# Designing a minibinder against a fungal ribosomal protein/NADH dehydrogenase domain

The target is a ribosomal protein/NADH dehydrogenase domain-containing protein from Sordariomyceta.

Target sequence: MSGKYAFTKALKEVRFLFCQTGEHSAATRSFVARAYPTMKKNNPQTPILLREAAGTLPKVYARYEFGVEKSQSLEGLSDKQIEDTVTTLVKNGA

Starting minibinder: QSARERRRRELLSQAHSSAKAMKRLGGSREQSRRDLLSWAAYRFRRHGLEAAFDRVVAIFDRVWQ

Modelled complex:
């Protein structure tokens, strides 16, 4: 899996927000647990923040150079749909 | 006042939850510290809260001790 989640150089940080117990975040928790080690291994210099908060709906945020920020809801998405959404943000963002 | 203090508490709360989550998910201490402090440097500066940055350092070190 080398090269998987190779972040665009423009990406300055990515943040995941999810609930540690809520069913709405279950797919996001699964994705993060699976993907986080690989994302850090392949992008050691890019901050990856993981925030767990009670009662929150899952979301991913990307900050790029020049202060550009984007976010996407992960609510209702399957693990595969979450992976596709995150991949688009971290590889194809501004 | 109260809006600024509320924002400060929110950012410190985010720092705390992030430090705990990174530890639980098996991040390395050095990479996790760098990630958290990089985020905090940006966010605290953006909101004029640079004076509180040392509290983020203390939060990380306490959670990861």
């Amino acid at each position: 899996m080398s090269g998987k989640y190779a972040f665009t150089k423009a990406l300055k940080e990515v943040r995941f927000l999810f609930c540690q117990t809520g069913e709405h975040s279950a797919a996001t928790r699964s994705f993060v647990a699976r993907a986080y080690p690989t994302m850090k291994k392949n992008n050691p210099q890019t901050p990856i923040l993981l925030r767990e908060a009670a009662g929150t709906l899952p979301k991913v945020y990307a900050r790029y150079e020049f202060g550009v920020e984007k976010s996407q809801s992960l609510e209702g998405l399957s693990d595969k749909q979450i992976e596709d959404t995150v991949t688009t943000l971290v590889k194809n963002g501004a | 006042q109260s809006a600024r203090e509320r924002r400060r508490r929110e950012l410190l709360s985010q720092a705390h939850s992030s430090a705990k989550a990174m530890k639980r998910l098996g991040g390395s201490r050095e990479q996790s510290r760098r990630d958290l402090l990089s985020w905090a440097a940006y966010r605290f500066r953006r909101h004029g809260l640079e004076a509180a940055f040392d509290r983020v350092v203390a939060i990380f070190d306490r959670v990861w001790q």

Every effect described here comes from comparing predicted interfaces, so both the structures and the outcomes are computed, not measured.

## The two binder helices and the target's strands

Problem: What does Ala21Ser+Arg46Lys do to the starting binder?

Solution: The calculation favors it, and it becomes the working design. On the binder's first helix, Ala21 rests against the target's Leu50 and Glu52. Serine keeps those contacts, reaches target Arg51, and hydrogen-bonds to both the backbone and side chain of Glu52. On the second helix, Lys46 forms a salt bridge with target Glu69, where arginine had no regular partner. Either mutation could account for the gain.

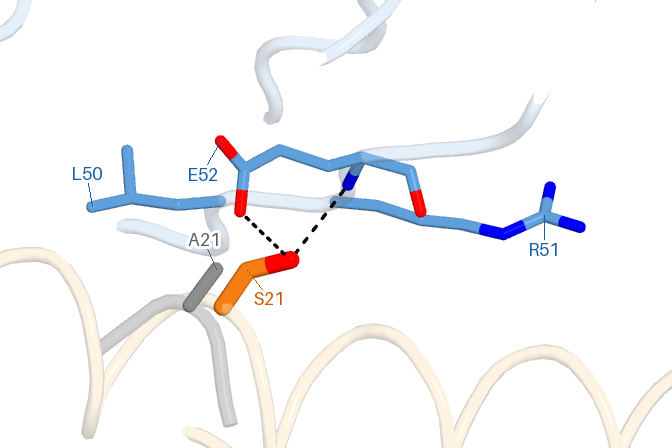
Ala21Ser beside target Leu50, Arg51 and Glu52, with the old side chain gray, the new one orange and the target's residues blue. Throughout, dashed lines are the polar contacts of just the one model drawn; a bond that most other predictions lack is treated as absent in the text.

Problem: How does the working design respond to Ser18Asp+Arg43Lys?

Solution: The modelled interaction gets much weaker, so the step is discarded. Binder Ser18 only grazes the target's strand, whereas aspartate forms a salt bridge with target Arg15. Lys43, however, loses arginine's bridges to target Glu13 and Glu69. Positive charge alone seems insufficient there, perhaps because lysine lacks arginine's reach and forked tip.

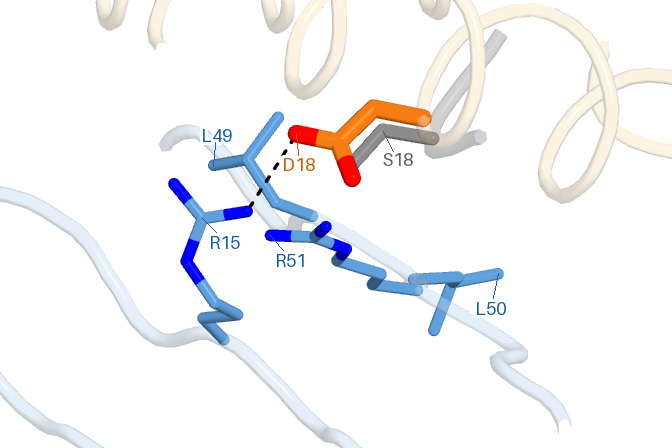
Ser18Asp with target Arg15, Leu49, Leu50 and Arg51.

Problem: What follows from Leu25Gln+Arg43Phe?

Solution: It underperforms by a wide margin in silico and is dropped. The binder adopts a different pose. Its Phe43 abandons the glutamates for a hydrophobic patch of target Val32, Ala33, Tyr36 and Leu50, while its Gln25 leaves target Leu50 for Pro47 and the backbone of Gln45. Moving a hydrophobic group from one helix to the other may encourage this rearrangement.

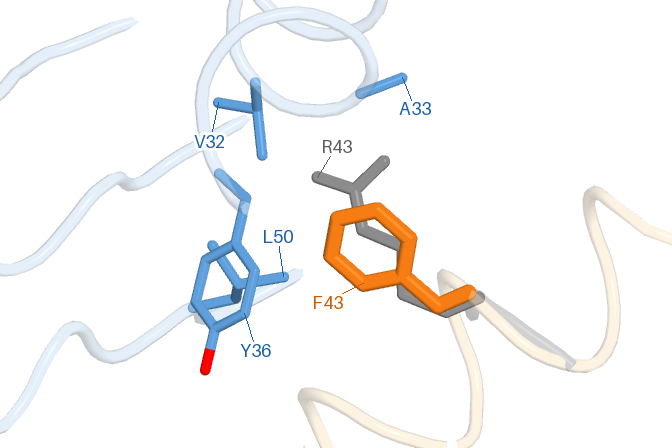
Arg43Phe near target Val32, Ala33, Tyr36 and Leu50, with the old binder laid onto the new pose.

Problem: How does Arg34Val+Asp35Phe fare on the second helix?

Solution: The calculation strongly disfavors it, and the working design stands. Binder position 34 has little contact to lose. Asp35, by contrast, makes a salt bridge with target Lys40 and a hydrogen bond to the backbone of target Ile48. Phenylalanine lies against the same residues but can form neither bond, which probably explains much of the loss.

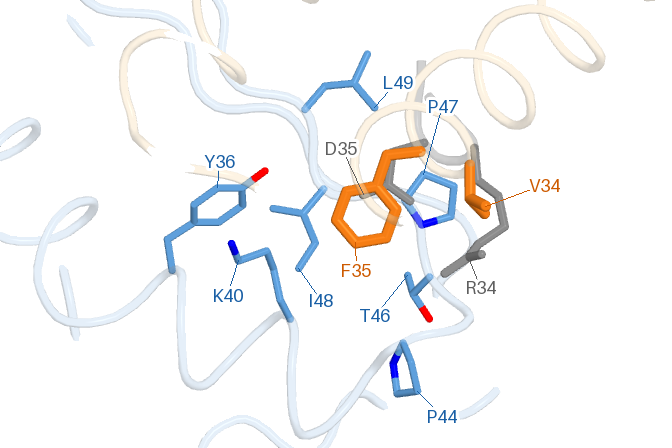
Arg34Val+Asp35Phe near target Lys40, Pro44, Thr46, Pro47 and Ile48.

Problem: What happens with two tyrosines, Trp39Tyr+Arg43Tyr?

Solution: Predicted binding is far weaker, and neither is kept. Binder Tyr39 still touches target Leu49, as tryptophan does. Tyr43 hydrogen-bonds to target Glu13 and Arg63, but these neutral links may be a poor exchange for salt bridges. On the other helix, binder Ser21 also loses its bond to the backbone of target Glu52.

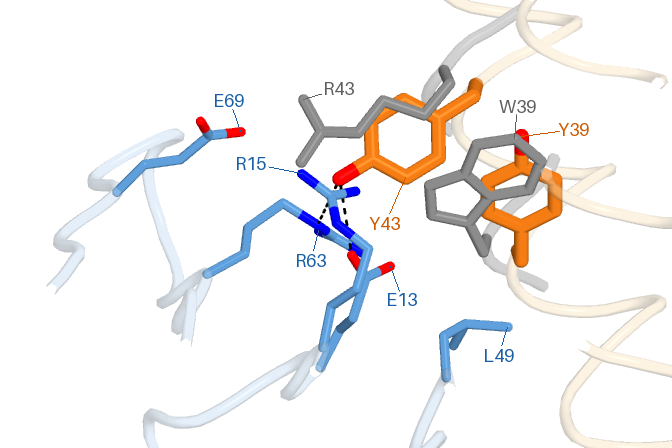
Trp39Tyr+Arg43Tyr with target Glu13, Arg15, Leu49, Arg63 and Glu69.

## Around the target's Glu52, Lys40 and Glu13

Problem: What is the effect of Arg24Glu+Leu36Gln?

Solution: It is heavily disfavored and set aside. The prediction cannot place this binder reliably, so only the old contacts offer clues. Binder Arg24 touches target Gln20 and pairs with Glu52, which a glutamate would be expected to repel. Binder Leu36 scarcely meets the target, though a polar replacement might disturb the binder's own fold.

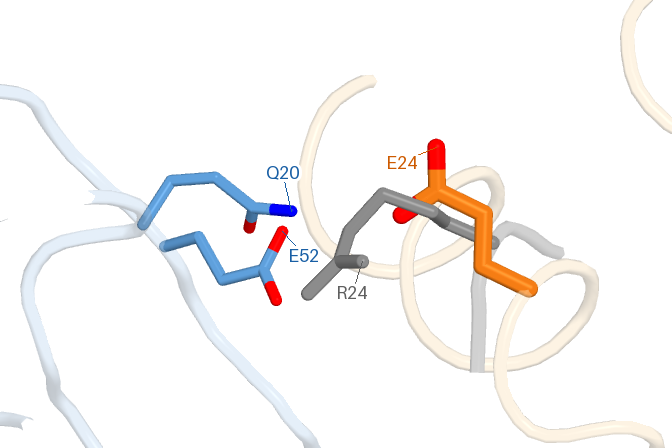
Arg24Glu with target Gln20 and Glu52.

Problem: Where does Arg24Lys+Gln31Arg lead?

Solution: To a much weaker modelled interaction, leaving the working design unchanged. Binder Lys24 retains the salt bridge to target Glu52, and position 31 remains at the fringe of target Lys40. Binder Ser21 loses contact with target Arg51, but such modest changes do not explain the size of the drop.

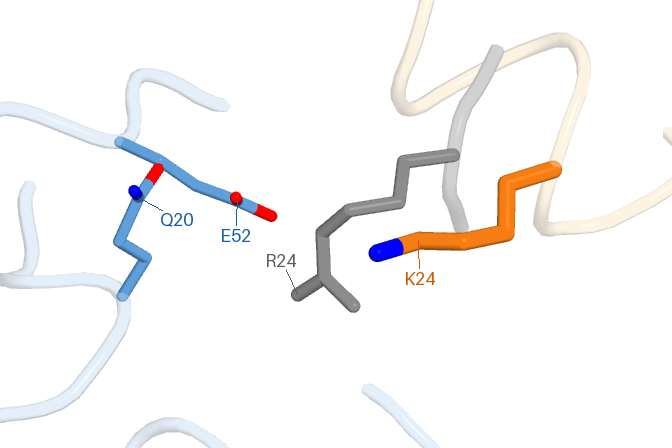
Arg24Lys beside target Gln20 and Glu52.

Problem: How does Ser21Ala+Arg43Pro compare with the working design?

Solution: It greatly underperforms in silico and is discarded. Binder Ala21 still meets target Leu50 and Glu52 but has no hydroxyl for hydrogen bonding. Pro43 gives up the bridges to target Glu13 and Glu69. Because proline lacks the backbone hydrogen that a helix relies on, it may also distort the second helix.

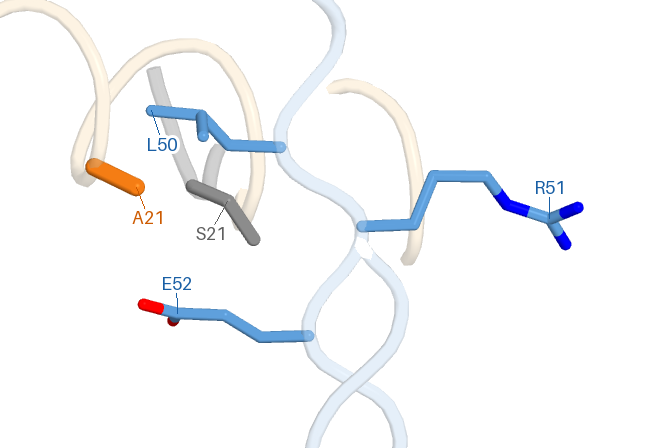
Ser21Ala against target Leu50, Arg51 and Glu52.

Problem: What comes of Arg24Leu+Gly27Asp, in the first helix and the adjoining loop?

Solution: The calculation strongly disfavors the pair, which is not kept. Binder Leu24 cannot form a salt bridge with target Glu52, and binder Ser21 loses its hydrogen bond to that side chain too. Asp27 only skims target Tyr36 and Lys40, apparently offering little in return, and the loop may miss glycine's flexibility.

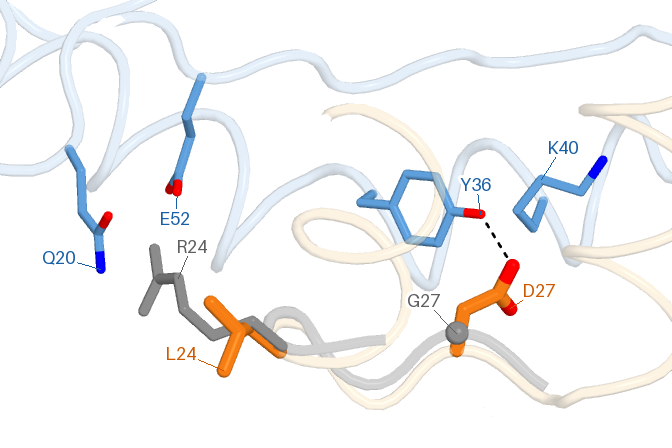
Arg24Leu+Gly27Asp with target Gln20, Tyr36, Lys40 and Glu52.

Problem: What do two glutamates, Asp35Glu+Arg43Glu, do?

Solution: They weaken the modelled interaction sharply and are dropped. Binder Glu35 preserves aspartate's links to target Lys40, Pro47 and Ile48. Glu43, however, puts a negative charge beside target Glu13 and Glu69. Turning attraction into repulsion there is the likelier cause, although the first helix's contacts shift as well.

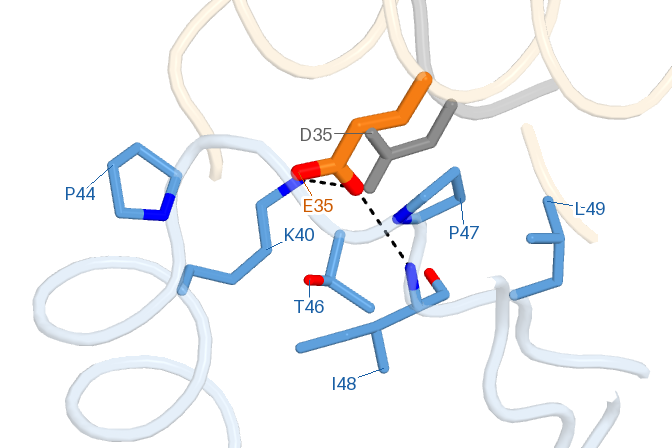
Asp35Glu near target Lys40, Pro47 and Ile48.

Problem: How is Gln14Gly+Ser21Pro received?

Solution: It underperforms badly in silico and goes no further. No dependable placement of the binder emerges. In the working design, Gln14 leans on target Arg51 and Ser21 bonds to target Glu52. Glycine and proline both tend to destabilize helices, so the damage may extend beyond those contacts to the first helix itself.

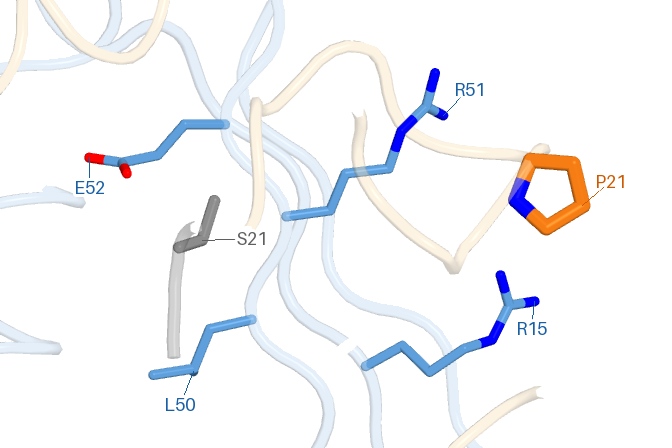
Ser21Pro near target Arg15, Leu50, Arg51 and Glu52, with the variant laid onto the earlier design's pose.

## The hydrophobic surface around the target's Leu49 and Leu50

Problem: What does Ser21Asn+Leu25Phe change?

Solution: The modelled interaction gets stronger, making this the working design. Binder Leu25 touches target Leu50, while phenylalanine also reaches Phe18, Val32 and Ala33, suggesting that its broad ring covers this nonpolar patch better. Binder Asn21 trades serine's bonds with target Glu52 for contact with Phe18 and a bond to the Leu50 backbone. This step does not separate the two contributions.

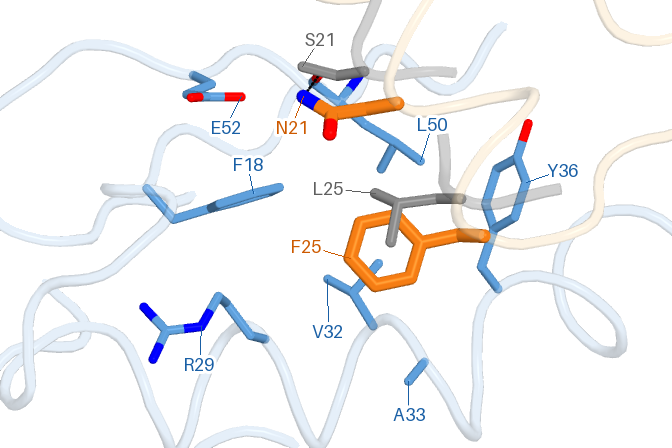
Ser21Asn+Leu25Phe among target Phe18, Val32, Ala33, Leu50 and Glu52.

Problem: What if the same positions change again, as Asn21Ile+Phe25Leu?

Solution: The calculation disfavors this, so the binder keeps Asn21 and Phe25. Isoleucine lies along target Leu50, Arg51 and Glu52 without asparagine's hydrogen bond. Leucine touches target Val32, Ala33 and Tyr36 but not Leu50. Neither reaches target Phe18, so a less complete fit to the patch is a plausible reason.

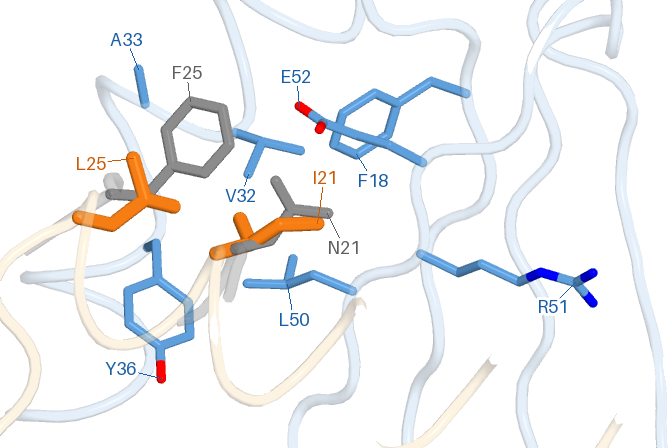
Asn21Ile+Phe25Leu with target Phe18, Val32, Ala33, Tyr36 and Leu50 through Glu52.

Problem: How does Asp35Phe+Trp39Leu perform?

Solution: It falls far behind in silico and is rejected. The binder's position becomes uncertain, so new contacts cannot be read. The mutations remove the carboxylate that engages target Lys40 and Ile48, along with the large ring resting on target Leu49. Both steps containing Asp35Phe fare poorly, which points to a need for the acid without isolating it.

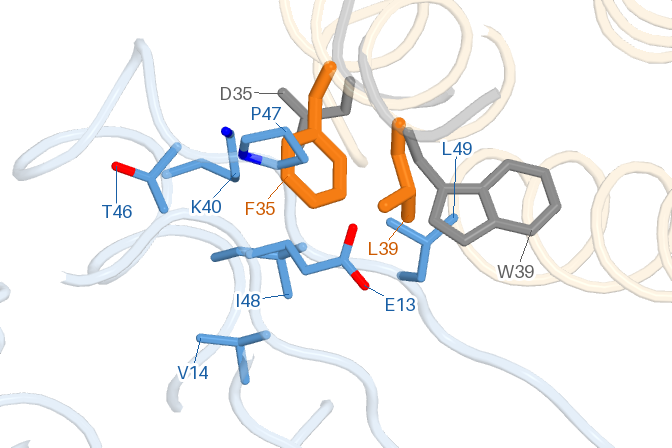
Asp35Phe+Trp39Leu near target Lys40, Pro47, Ile48 and Leu49, with the variant laid onto the earlier design's pose.

Problem: What results from Ser18Ala+Phe25Trp?

Solution: Predicted binding weakens, and the working design stays. Binder Ala18 settles against target Leu49, and Trp25 adds target Arg29 to all of phenylalanine's partners. Yet binder Asn21 loses target Phe18 and its bond to the Leu50 backbone, and binder Met22 loses target Leu49. The larger ring may be crowding its neighbors out of place.

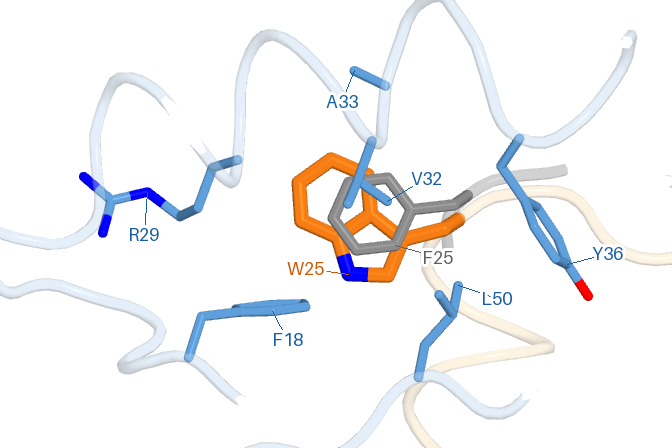
Phe25Trp among target Phe18, Arg29, Val32, Ala33, Tyr36 and Leu50.

Problem: What does the calculation make of Asn21Ser+Ser38Ala?

Solution: It favors the pair, and both enter the working design. Binder Ser21 recovers its hydrogen bonds to target Glu52, now with Phe25 on the same helix. Binder Ser17 and Met22 gain contact with target Arg51 and Leu50 respectively, and binder Lys46 bridges to target Glu69. Position 38 only brushes target Pro47 before and after, so any benefit from alanine may lie in its preference for helices.

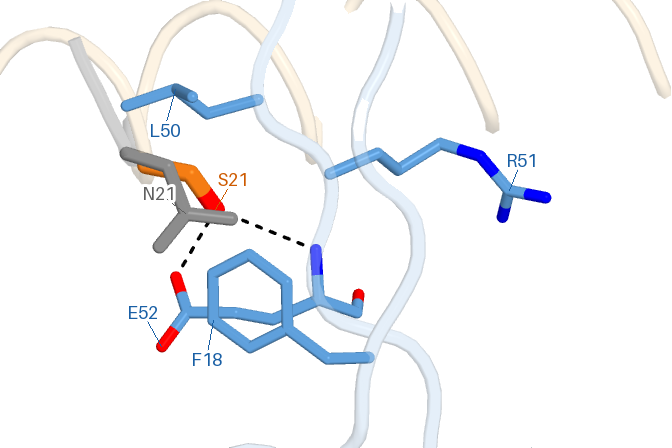
Asn21Ser beside target Phe18, Leu50, Arg51 and Glu52.

Problem: What happens with Phe25Leu+Arg43Pro?

Solution: The modelled interaction becomes far weaker, and the step is discarded. Binder Leu25 holds target Ala33 and Leu50 but lets go of Phe18 and Val32. Pro43 loses arginine's salt bridges, and binder Lys46 parts from target Glu69 as well. Both the nonpolar and the charged regions lose contacts, and either could contribute.

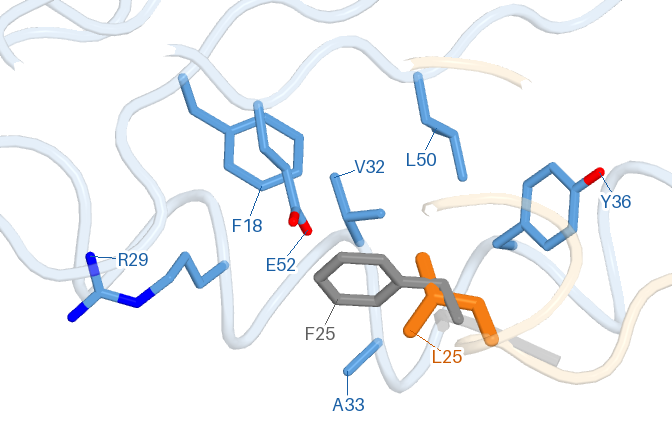
Phe25Leu near target Phe18, Val32, Ala33 and Leu50.

## The whole interface

The best design carries Ala21Ser+Leu25Phe+Ser38Ala+Arg46Lys. It far outperforms the starting binder in silico, and its interface is predicted with confidence.

Final sequence: QSARERRRRELLSQAHSSAKSMKRFGGSREQSRRDLLAWAAYRFRKHGLEAAFDRVVAIFDRVWQ

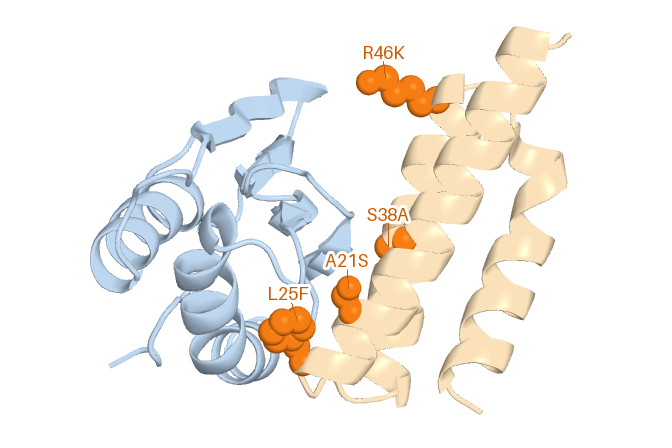
The final complex, with the target pale blue, the binder pale orange and the side chains that differ from the start as orange spheres.

On the binder's first helix, the predictions favor a small hydrogen-bonding residue at position 21 and arginine at 24, both facing target Glu52. At position 25 they favor phenylalanine, covering target Phe18, Val32, Ala33 and Leu50. Designs that replace it with leucine or tryptophan do less well.

On the second helix, they favor Asp35 for target Lys40 and the Ile48 backbone, Trp39 over target Leu49, and Arg43 between target Glu13 and Glu69, with binder Lys46 alongside. Every step that replaces Arg24 or Arg43 is strongly disfavored, even when lysine preserves the charge.

The predictions argue against prolines within the helices, acids facing the target's glutamates, and hydrophobic side chains in place of salt bridges. Because the mutations all come in pairs, these preferences for single positions remain inferences.